# Binder replacements against a porin family protein

Target, a porin family protein from the FCB group of bacteria (possibly one domain of it): MKHLLFTLAIAILLGSSASAQTGRTDGAEESEFGKGGYPFGGPSHRVYLNTAFGSGFFDLTDVNKTRTGFLYGVDLGVEMDQWLGIQASYNYLSDRDISIFSLGSRFAYAFDPFVYHVSLNAGLYAPNEGSRNFGLAPGAGIDIVLHKRVRIGLDYKHDFIFTDNRTTDMDRIYAGLKFFF

Starting design, a 93-residue helical minibinder: SARRRLRRLERRARRHARRLARILARLPPERREPGASFVRGVEIYIDLFFGLGEYYVGDNENFLDQTEELLDEFEEAVDEIEEAVDEEERRRR

The two are predicted to dock like this:
């Protein structure tokens, strides 16, 4: 899992697509995407809000079960350049009553109309009962651009949650609707 | 102390990031700018992780041990990236 995210990032960096090579403006006439050198939103629309809905999966090794819970949340992010962004997130997992507050960096690469992205996130995992724990979550996803201000996407994150004497793992998969301002 | 160990782990993380920067500087010109942005993202994450970790770590040896394992994984990933860049250079010749 961990090497897949770096492999995806490198495939994006090393990929050669004739349609994407130079092209800040070469594809712009055919679509509204990519105008102004930023993948989505352009220089004047770099802040986004994402609403997220999906599932979290916990591996309960001591009982050989996988628990699932509904996930919902919001992300607020800023694109710092056409590839790099910073994102703050709140996610809630209903089955375990866990709130996740995180900050991360995000690398994205556009192949019109798709945006592939990877992220590294650090955060606090706050169950309704019990101690708050520090953790990290590598993530990856793909967005489809519907409009210069609107994307839909599918995201995956793997959470490493550090407790006093072990690491608890969780997987999150969710869809999102992203608006650029 | 736990804080001294955490600072040593941070220095290791930054060494791996500098190595990654050197590897990605070997990309073709059209890929150098996104490569530099990728490295900047890694460096921002190092700031976030170790900055937040410093205020949270306390006496948590599990956190320190897991961080060391993550740095081992980071080094392995940088090795894989180097292999991919080496292959790309051979393909372009």
């Amino acid at each position: 899992m961990k090497h897949l995210l770096f492999t995806l990032a490198i495939a994006i960096l090393l990929g050669s697509s004739a349609s994407a090579q130079t092209g800040r403006t070469d594809g712009a006439e055919e679509s509204e995407f990519g105008k102004g050198g930023y993948p989505f939103g352009g220089p004047s629309h770099r802040v986004y809000l994402n609403t997220a809905f999906g599932s979290g999966f916990f591996d309960l090794t001591d009982v050989n079960k996988t628990r699932t819970g509904f996930l919902y949340g919001v992300d607020l992010g800023v694109e710092m350049d056409q590839w790099l962004g910073i994102q703050a997130s709140y996610n809630y997992l209903s089955d375990r009553d866990i709130s996740i507050f995180s900050l991360g960096s995000r690398f994205a690469y556009a192949f019109d109309p798709f945006v592939y992205h990877v992220s590294l996130n650090a955060g606090l995992y706050a169950p309704n009962e019990g101690s708050r724990n520090f953790g990290l979550a590598p993530g990856a996803g793909i967005d489809i651009v519907l409009h210069k201000r609107v994307r839909i996407g599918l995201d995956y994150k793997h959470d490493f949650i550090f407790t006093d004497n072990r690491t608890t793992d969780m997987d999150r998969i969710y869809a999102g609707l992203k608006f650029f301002f | 102390s736990a804080r001294r160990r955490l600072r040593r782990l941070e220095r290791r993380a930054r060494r791996h990031a500098r190595r990654l920067a050197r590897i990605l500087a070997r990309l073709p010109p059209e890929r150098r700018e996104p490569g530099a942005s990728f490295v900047r993202g890694v460096e921002i994450y190092i700031d976030l992780f170790f900055g937040l970790g410093e205020y949270y770590v306390g006496d948590n040896e599990n956190f320190l041990d897991q961080t060391e394992e993550l740095l081992d994984e980071f080094e392995e990933a940088v090795d894989e990236i180097e292999e991919a860049v080496d292959e790309e250079e051979r393909r372009r010749r």

The binder's second helix lies across target strands bearing Leu103, Leu120, Phe134 and Leu136. Its third helix reaches Phe162, while target Asp81, Trp83 and the N-terminal helix border the site.

All structures and binding changes here are computational predictions, not observations. Each candidate is compared with the reference, the best design so far. Replacements always refer to the binder.

## Candidate 1: R31D, F49L, L52F, Y56S

Arg31 hydrogen-bonds to the backbone of target Leu13. Binder Phe49, Leu52 and Tyr56 surround target Phe134. What happens when all four change?

Result: Predicted binding is far weaker, and no reliable pose emerges. Losing two rings around Phe134 may contribute, but the causes cannot be separated.

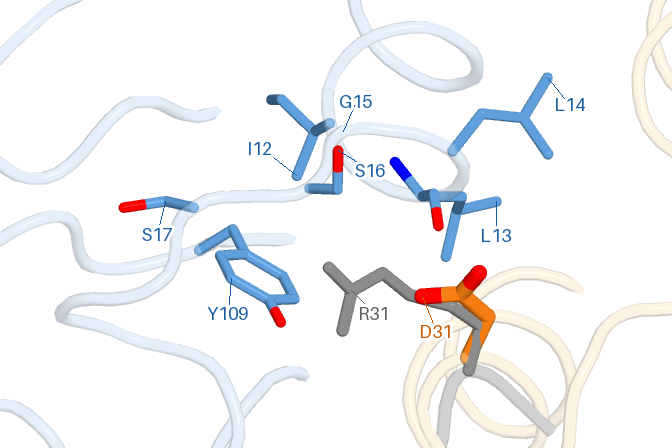
R31D overlaid on the earlier pose near target Leu13 and Ser16, with the old side chain gray, the new one orange and the target blue. Here and below, any dashes link polar atoms that lie close in one sampled model; the discussion ignores those that don't recur across predictions.

## Candidate 2: F49R, E73A

Phe49 rests against target Phe134 and Leu136, while Glu73 only grazes target His3. How does this pair fare?

Result: It ranks far worse, with no dependable placement. A charge among hydrophobic residues is costly, making F49R the likelier cause.

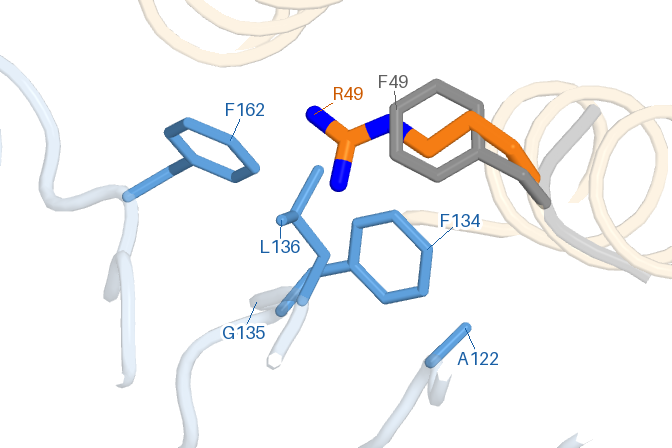
F49R overlaid on the earlier pose near target Phe134 and Leu136.

## Candidate 3: E33D, L48I, N60L, A84W

Glu33 touches target Trp83, and Leu48 covers target Leu103 and Gly104. Binder Asn60 and Ala84 make only glancing contact. What do these replacements do?

Result: The candidate scores far below the reference. Its pose is uncertain, so contacts cannot explain the loss.

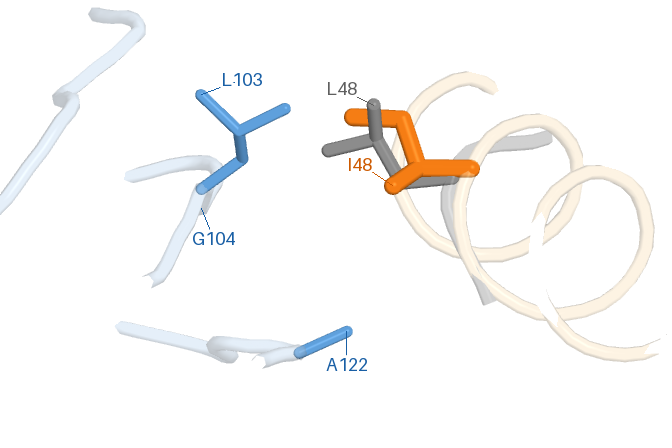
L48I overlaid on the earlier pose near target Leu103 and Gly104.

## Candidate 4: E33R, F38Y, F49E, A77V

Glu33 meets target Trp83, Phe38 sits among target Phe6, Ala9, Leu13 and Phe107, Phe49 meets target Phe134 and Leu136, and Ala77 touches target Phe6. How does the ranking respond?

Result: The set is computed to be very unfavorable. Tyr38 keeps only Phe107, Glu49 loses Phe134, and binder Arg40 loses its salt bridge to target Asp81. A carboxylate on the hydrophobic patch is a plausible cause.

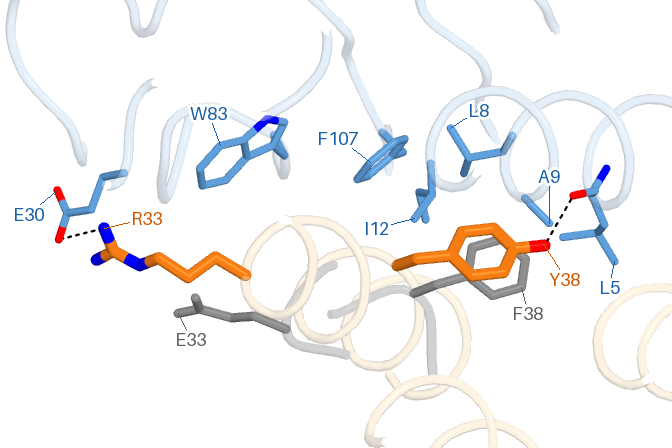
F38Y and E33R near target Trp83 and Phe107.

## Candidate 5: Y45F, Y56F, F63I, L70I

Tyr45 lies on target Leu120, Asn121 and Ala122, and Tyr56 on target Leu124, Asn133 and Phe134. Both hydrogen-bond to the target backbone. Phe63 touches target Phe134 and Phe162, and Leu70 touches target Leu136. What is the combined effect?

Result: Predicted binding is stronger, and all four carry forward into the new reference. The tyrosine hydrogen bonds disappear, but Phe45 gains Leu136 and binder Phe49 gains Phe162. Ile63 keeps Phe162, and Ile70 keeps Leu136. Nonpolar packing may matter more here than the hydroxyls, though no replacement is isolated.

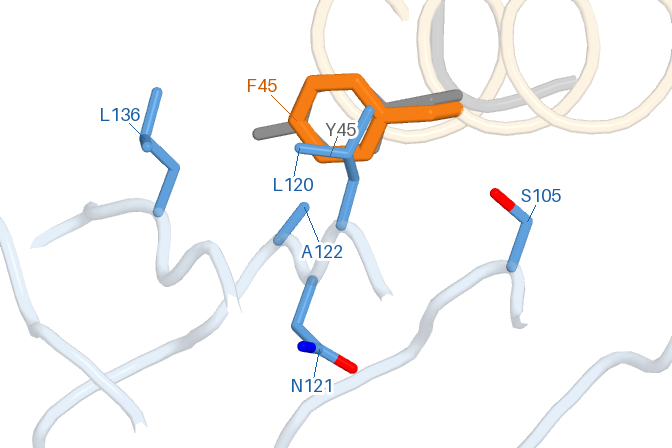
Y45F near target Leu120, Asn121, Ala122 and Leu136.

## Candidate 6: E33N, A77Y

Glu33 lies against target Trp83, and Ala77 now lacks a steady partner. Does this pair shift the ranking?

Result: It ranks about level, so the reference stays. Asn33 retains Trp83, and Tyr77 reaches target Phe6 and Ile10. Extra packing at this edge seems to add little.

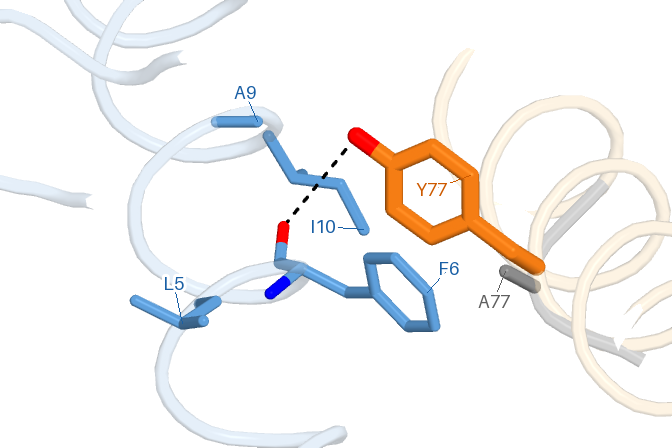
A77Y near target Phe6 and Ile10.

## Candidate 7: E30V, P34W, S37K, E73Y

Pro34 and Ser37 touch target Trp83, with Ser37 also hydrogen-bonding to target Asp81. Glu73 meets target Lys2, and Glu30 has no steady contact. How do the replacements compare?

Result: The candidate ranks far worse. Yet Trp34 adds target Ser16, Ser17 and Phe107, and Lys37 forms a salt bridge with Asp81. These gains leave the loss unexplained, though crowding is possible.

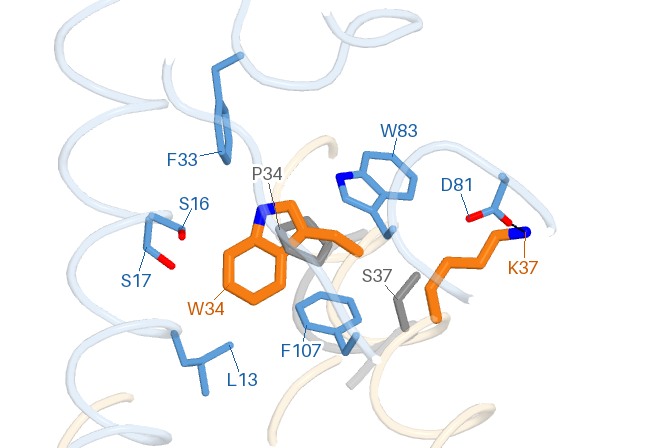
P34W and S37K near target Asp81, Trp83 and Phe107.

## Candidate 8: P34F, R40F

Pro34 touches target Trp83. Arg40 pairs with target Asp81 and leans on target Leu84. What do two phenylalanines do?

Result: Predicted binding is weaker. Phe34 adds target Ile12, and Phe40 meets target Met80 and Leu84. The salt bridge is gone and binder Phe45 loses target Leu136, which may outweigh the added packing.

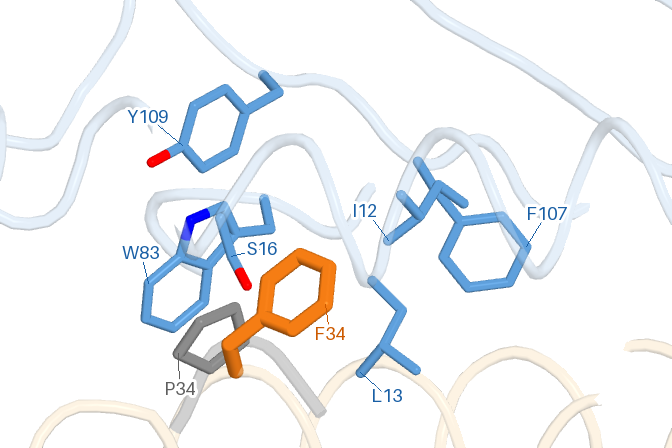
P34F near target Ile12 and Trp83.

## Candidate 9: R31Y, F49M, A77G, I81L

Arg31 now touches target Ser16 and Ser17, and Phe49 spans target Phe134, Leu136 and Phe162. Binder Ala77 and Ile81 lack steady contacts. Where does this candidate land?

Result: It scores far below the reference. Tyr31 keeps Ser17 and Leu81 reaches target Ile10, but Met49 holds only Leu136. Methionine may not cover this patch as a ring does, and Gly77 could destabilize its helix.

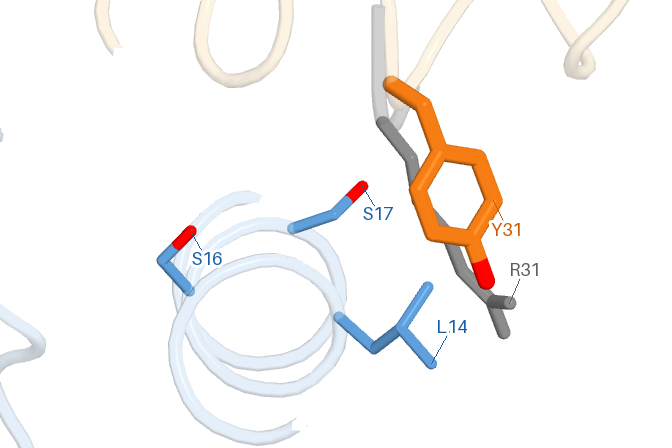
R31Y near target Ser16 and Ser17.

## Candidate 10: E30N, F38L

Glu30 has no regular partner, and Phe38 now rests on target Phe107. Does changing them matter?

Result: Predicted binding is essentially unchanged, and neither is kept. Asn30 brushes target Ser19, while Leu38 preserves the Phe107 contact, suggesting that a ring is optional here.

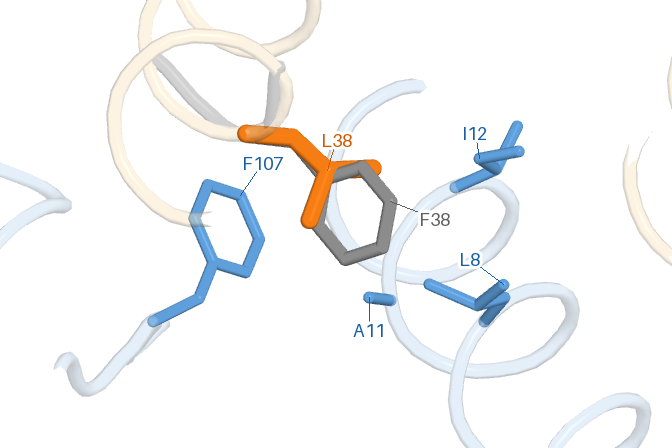
F38L near target Phe107.

## Candidate 11: L52I, F56Y, N62R, Q66L

Leu52 and Phe56 touch target Phe134, and Gln66 touches target Phe162. Asn62 hydrogen-bonds to the backbone of target Thr163 and Arg166. How does this set perform?

Result: It ranks far worse and has no trustworthy pose. Arginine may fit the loop's backbone poorly and repel Arg166, but that is only an inference.

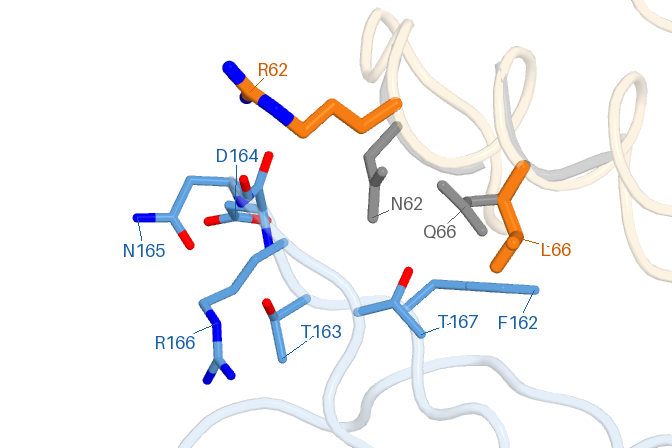
N62R and Q66L overlaid on the earlier pose near target Phe162, Thr163 and Arg166.

## Candidate 12: E30D, P34N, E73D, F74M

Pro34 contacts target Trp83, and Glu73 contacts target Lys2. Glu30 and Phe74 have no steady partners. What follows from replacing them?

Result: The change is computed to be very unfavorable. Asn34 hydrogen-bonds to Trp83, but binder Glu33 loses Trp83 and binder Phe45 loses target Leu136. Polar asparagine may suit this hydrophobic corner poorly.

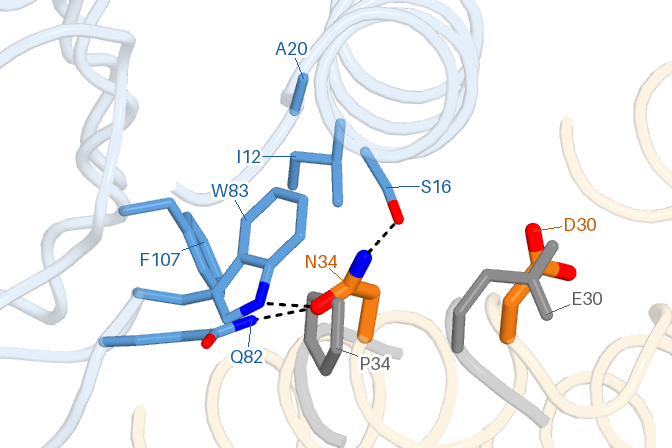
P34N and E30D near target Ser16 and Trp83.

## Candidate 13: E33Q, A84I

Glu33 sits against target Trp83, while binder Ala84 makes no lasting contact. What does this pair bring?

Result: It scores about even, and the reference stands. Gln33 keeps Trp83, and Ile84 reaches target Leu13. As with Asn33, the negative charge appears dispensable.

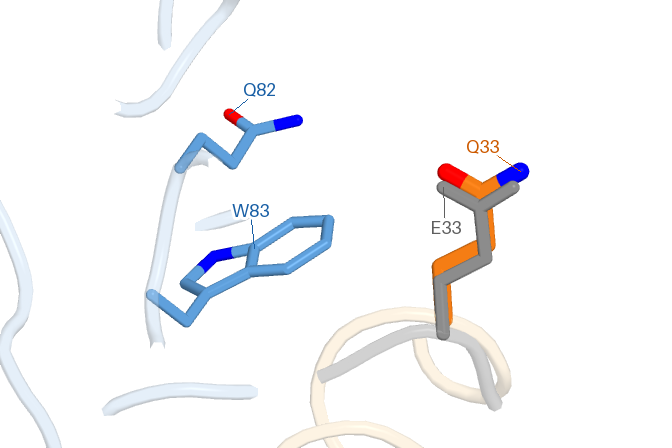
E33Q near target Gln82 and Trp83.

## Candidate 14: S37Q, F45Y, E73S, E80L

Ser37 hydrogen-bonds to target Asp81, and Phe45 covers target Leu120, Asn121, Ala122 and Leu136. Glu73 touches target Lys2, and Glu80 lacks a steady partner. What is the prediction?

Result: Predicted binding is much weaker, with no convincing pose. The starting design accommodates Tyr45, so that replacement alone is an unlikely explanation. Lengthening Ser37 may disturb the fit at Asp81.

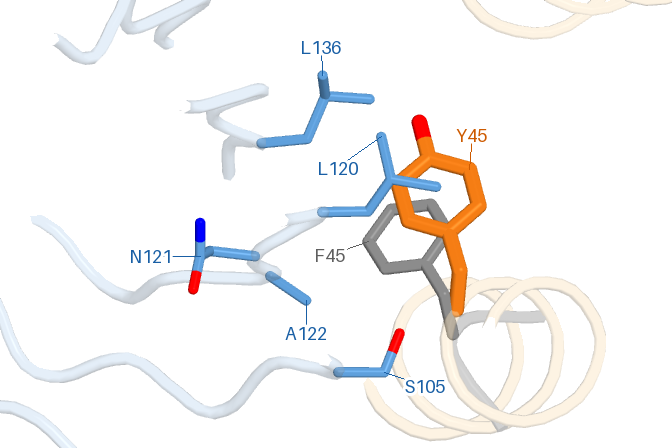
F45Y overlaid on the earlier pose near target Asn121 and Leu136.

## Candidate 15: P34M, L48I

Pro34 touches target Trp83, and Leu48 lies over target Leu103 and Gly104. How do methionine and isoleucine compare?

Result: The candidate ranks better and becomes the reference, keeping both. Met34 reaches target Leu13, Trp83, Phe107 and Tyr109, while Ile48 retains the old contacts. A flexible nonpolar chain probably fills the corner well, although Ile48 may also contribute. Binder Phe45 loses target Leu136 here too, so that contact seems nonessential.

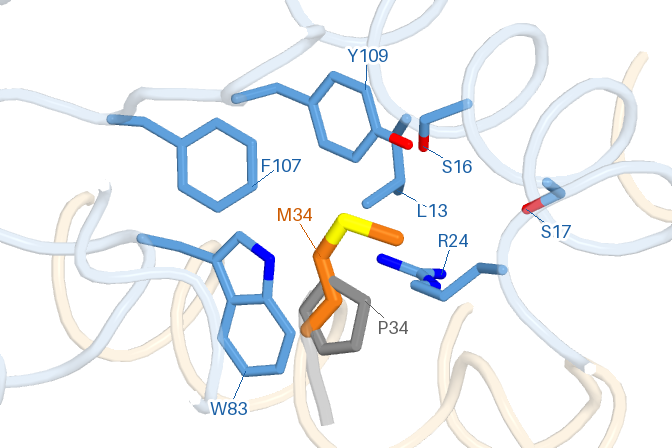
P34M near target Leu13, Trp83, Phe107 and Tyr109.

## Candidate 16: L24M, M34L, F38A, I70R

Leu24 touches target Leu13, and Met34 spans target Leu13, Trp83, Phe107 and Tyr109. Phe38 now meets target Phe6, Ala9, Ile10 and Phe107, and Ile70 meets target Leu136. How does this combination rank?

Result: It ranks about the same and is not adopted. Met24 keeps Leu13, Leu34 keeps the aromatic partners, and Ala38 retains only Phe107. Arg70 touches Leu136 and target Phe160, perhaps through its nonpolar stem. These positions seem tolerant, though gains and losses could cancel.

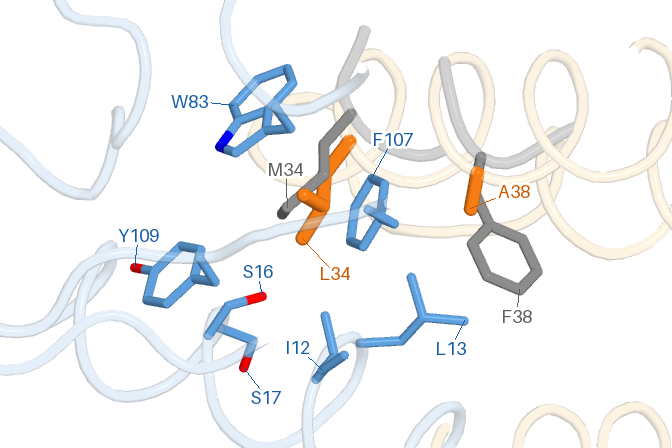
M34L and F38A near target Trp83, Phe107 and Tyr109.

## The final design

Candidate 15 is the best overall. It carries P34M, Y45F, L48I, Y56F, F63I and L70I, ranks far better than the start, and has a confidently predicted interface.

Final sequence: SARRRLRRLERRARRHARRLARILARLPPERREMGASFVRGVEIFIDIFFGLGEYFVGDNENILDQTEEILDEFEEAVDEIEEAVDEEERRRR

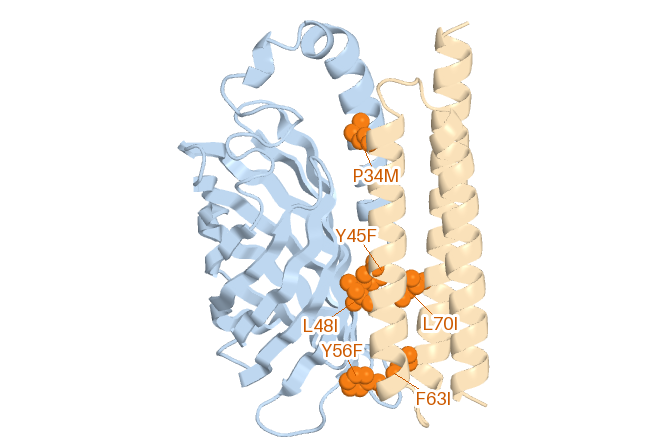
The final complex, target pale blue and binder pale orange, with side chains that differ from the start as orange spheres.

## What this target wants

The predictions favor a nonpolar face along the target's strands: binder Phe45 on Leu120 and Ala122, Ile48 on Leu103, and Phe49, Leu52, Phe56, Ile63 and Ile70 around Phe134, Leu136 and Phe162. Every candidate replacing Phe49 ranks far worse, though always with other changes.

At binder position 34, they favor methionine or leucine against target Trp83, Phe107 and Tyr109. Candidates with aromatic rings or asparagine there rank worse.

The modelled polar anchors worth keeping are binder Ser37 at target Asp81 and binder Asn62 at the Thr163 loop. Binder position 33 accepts neutral amides, and position 38 accepts smaller nonpolar residues. The predictions argue against charge at position 49, longer side chains at position 37, and assuming that more contacts make a better design.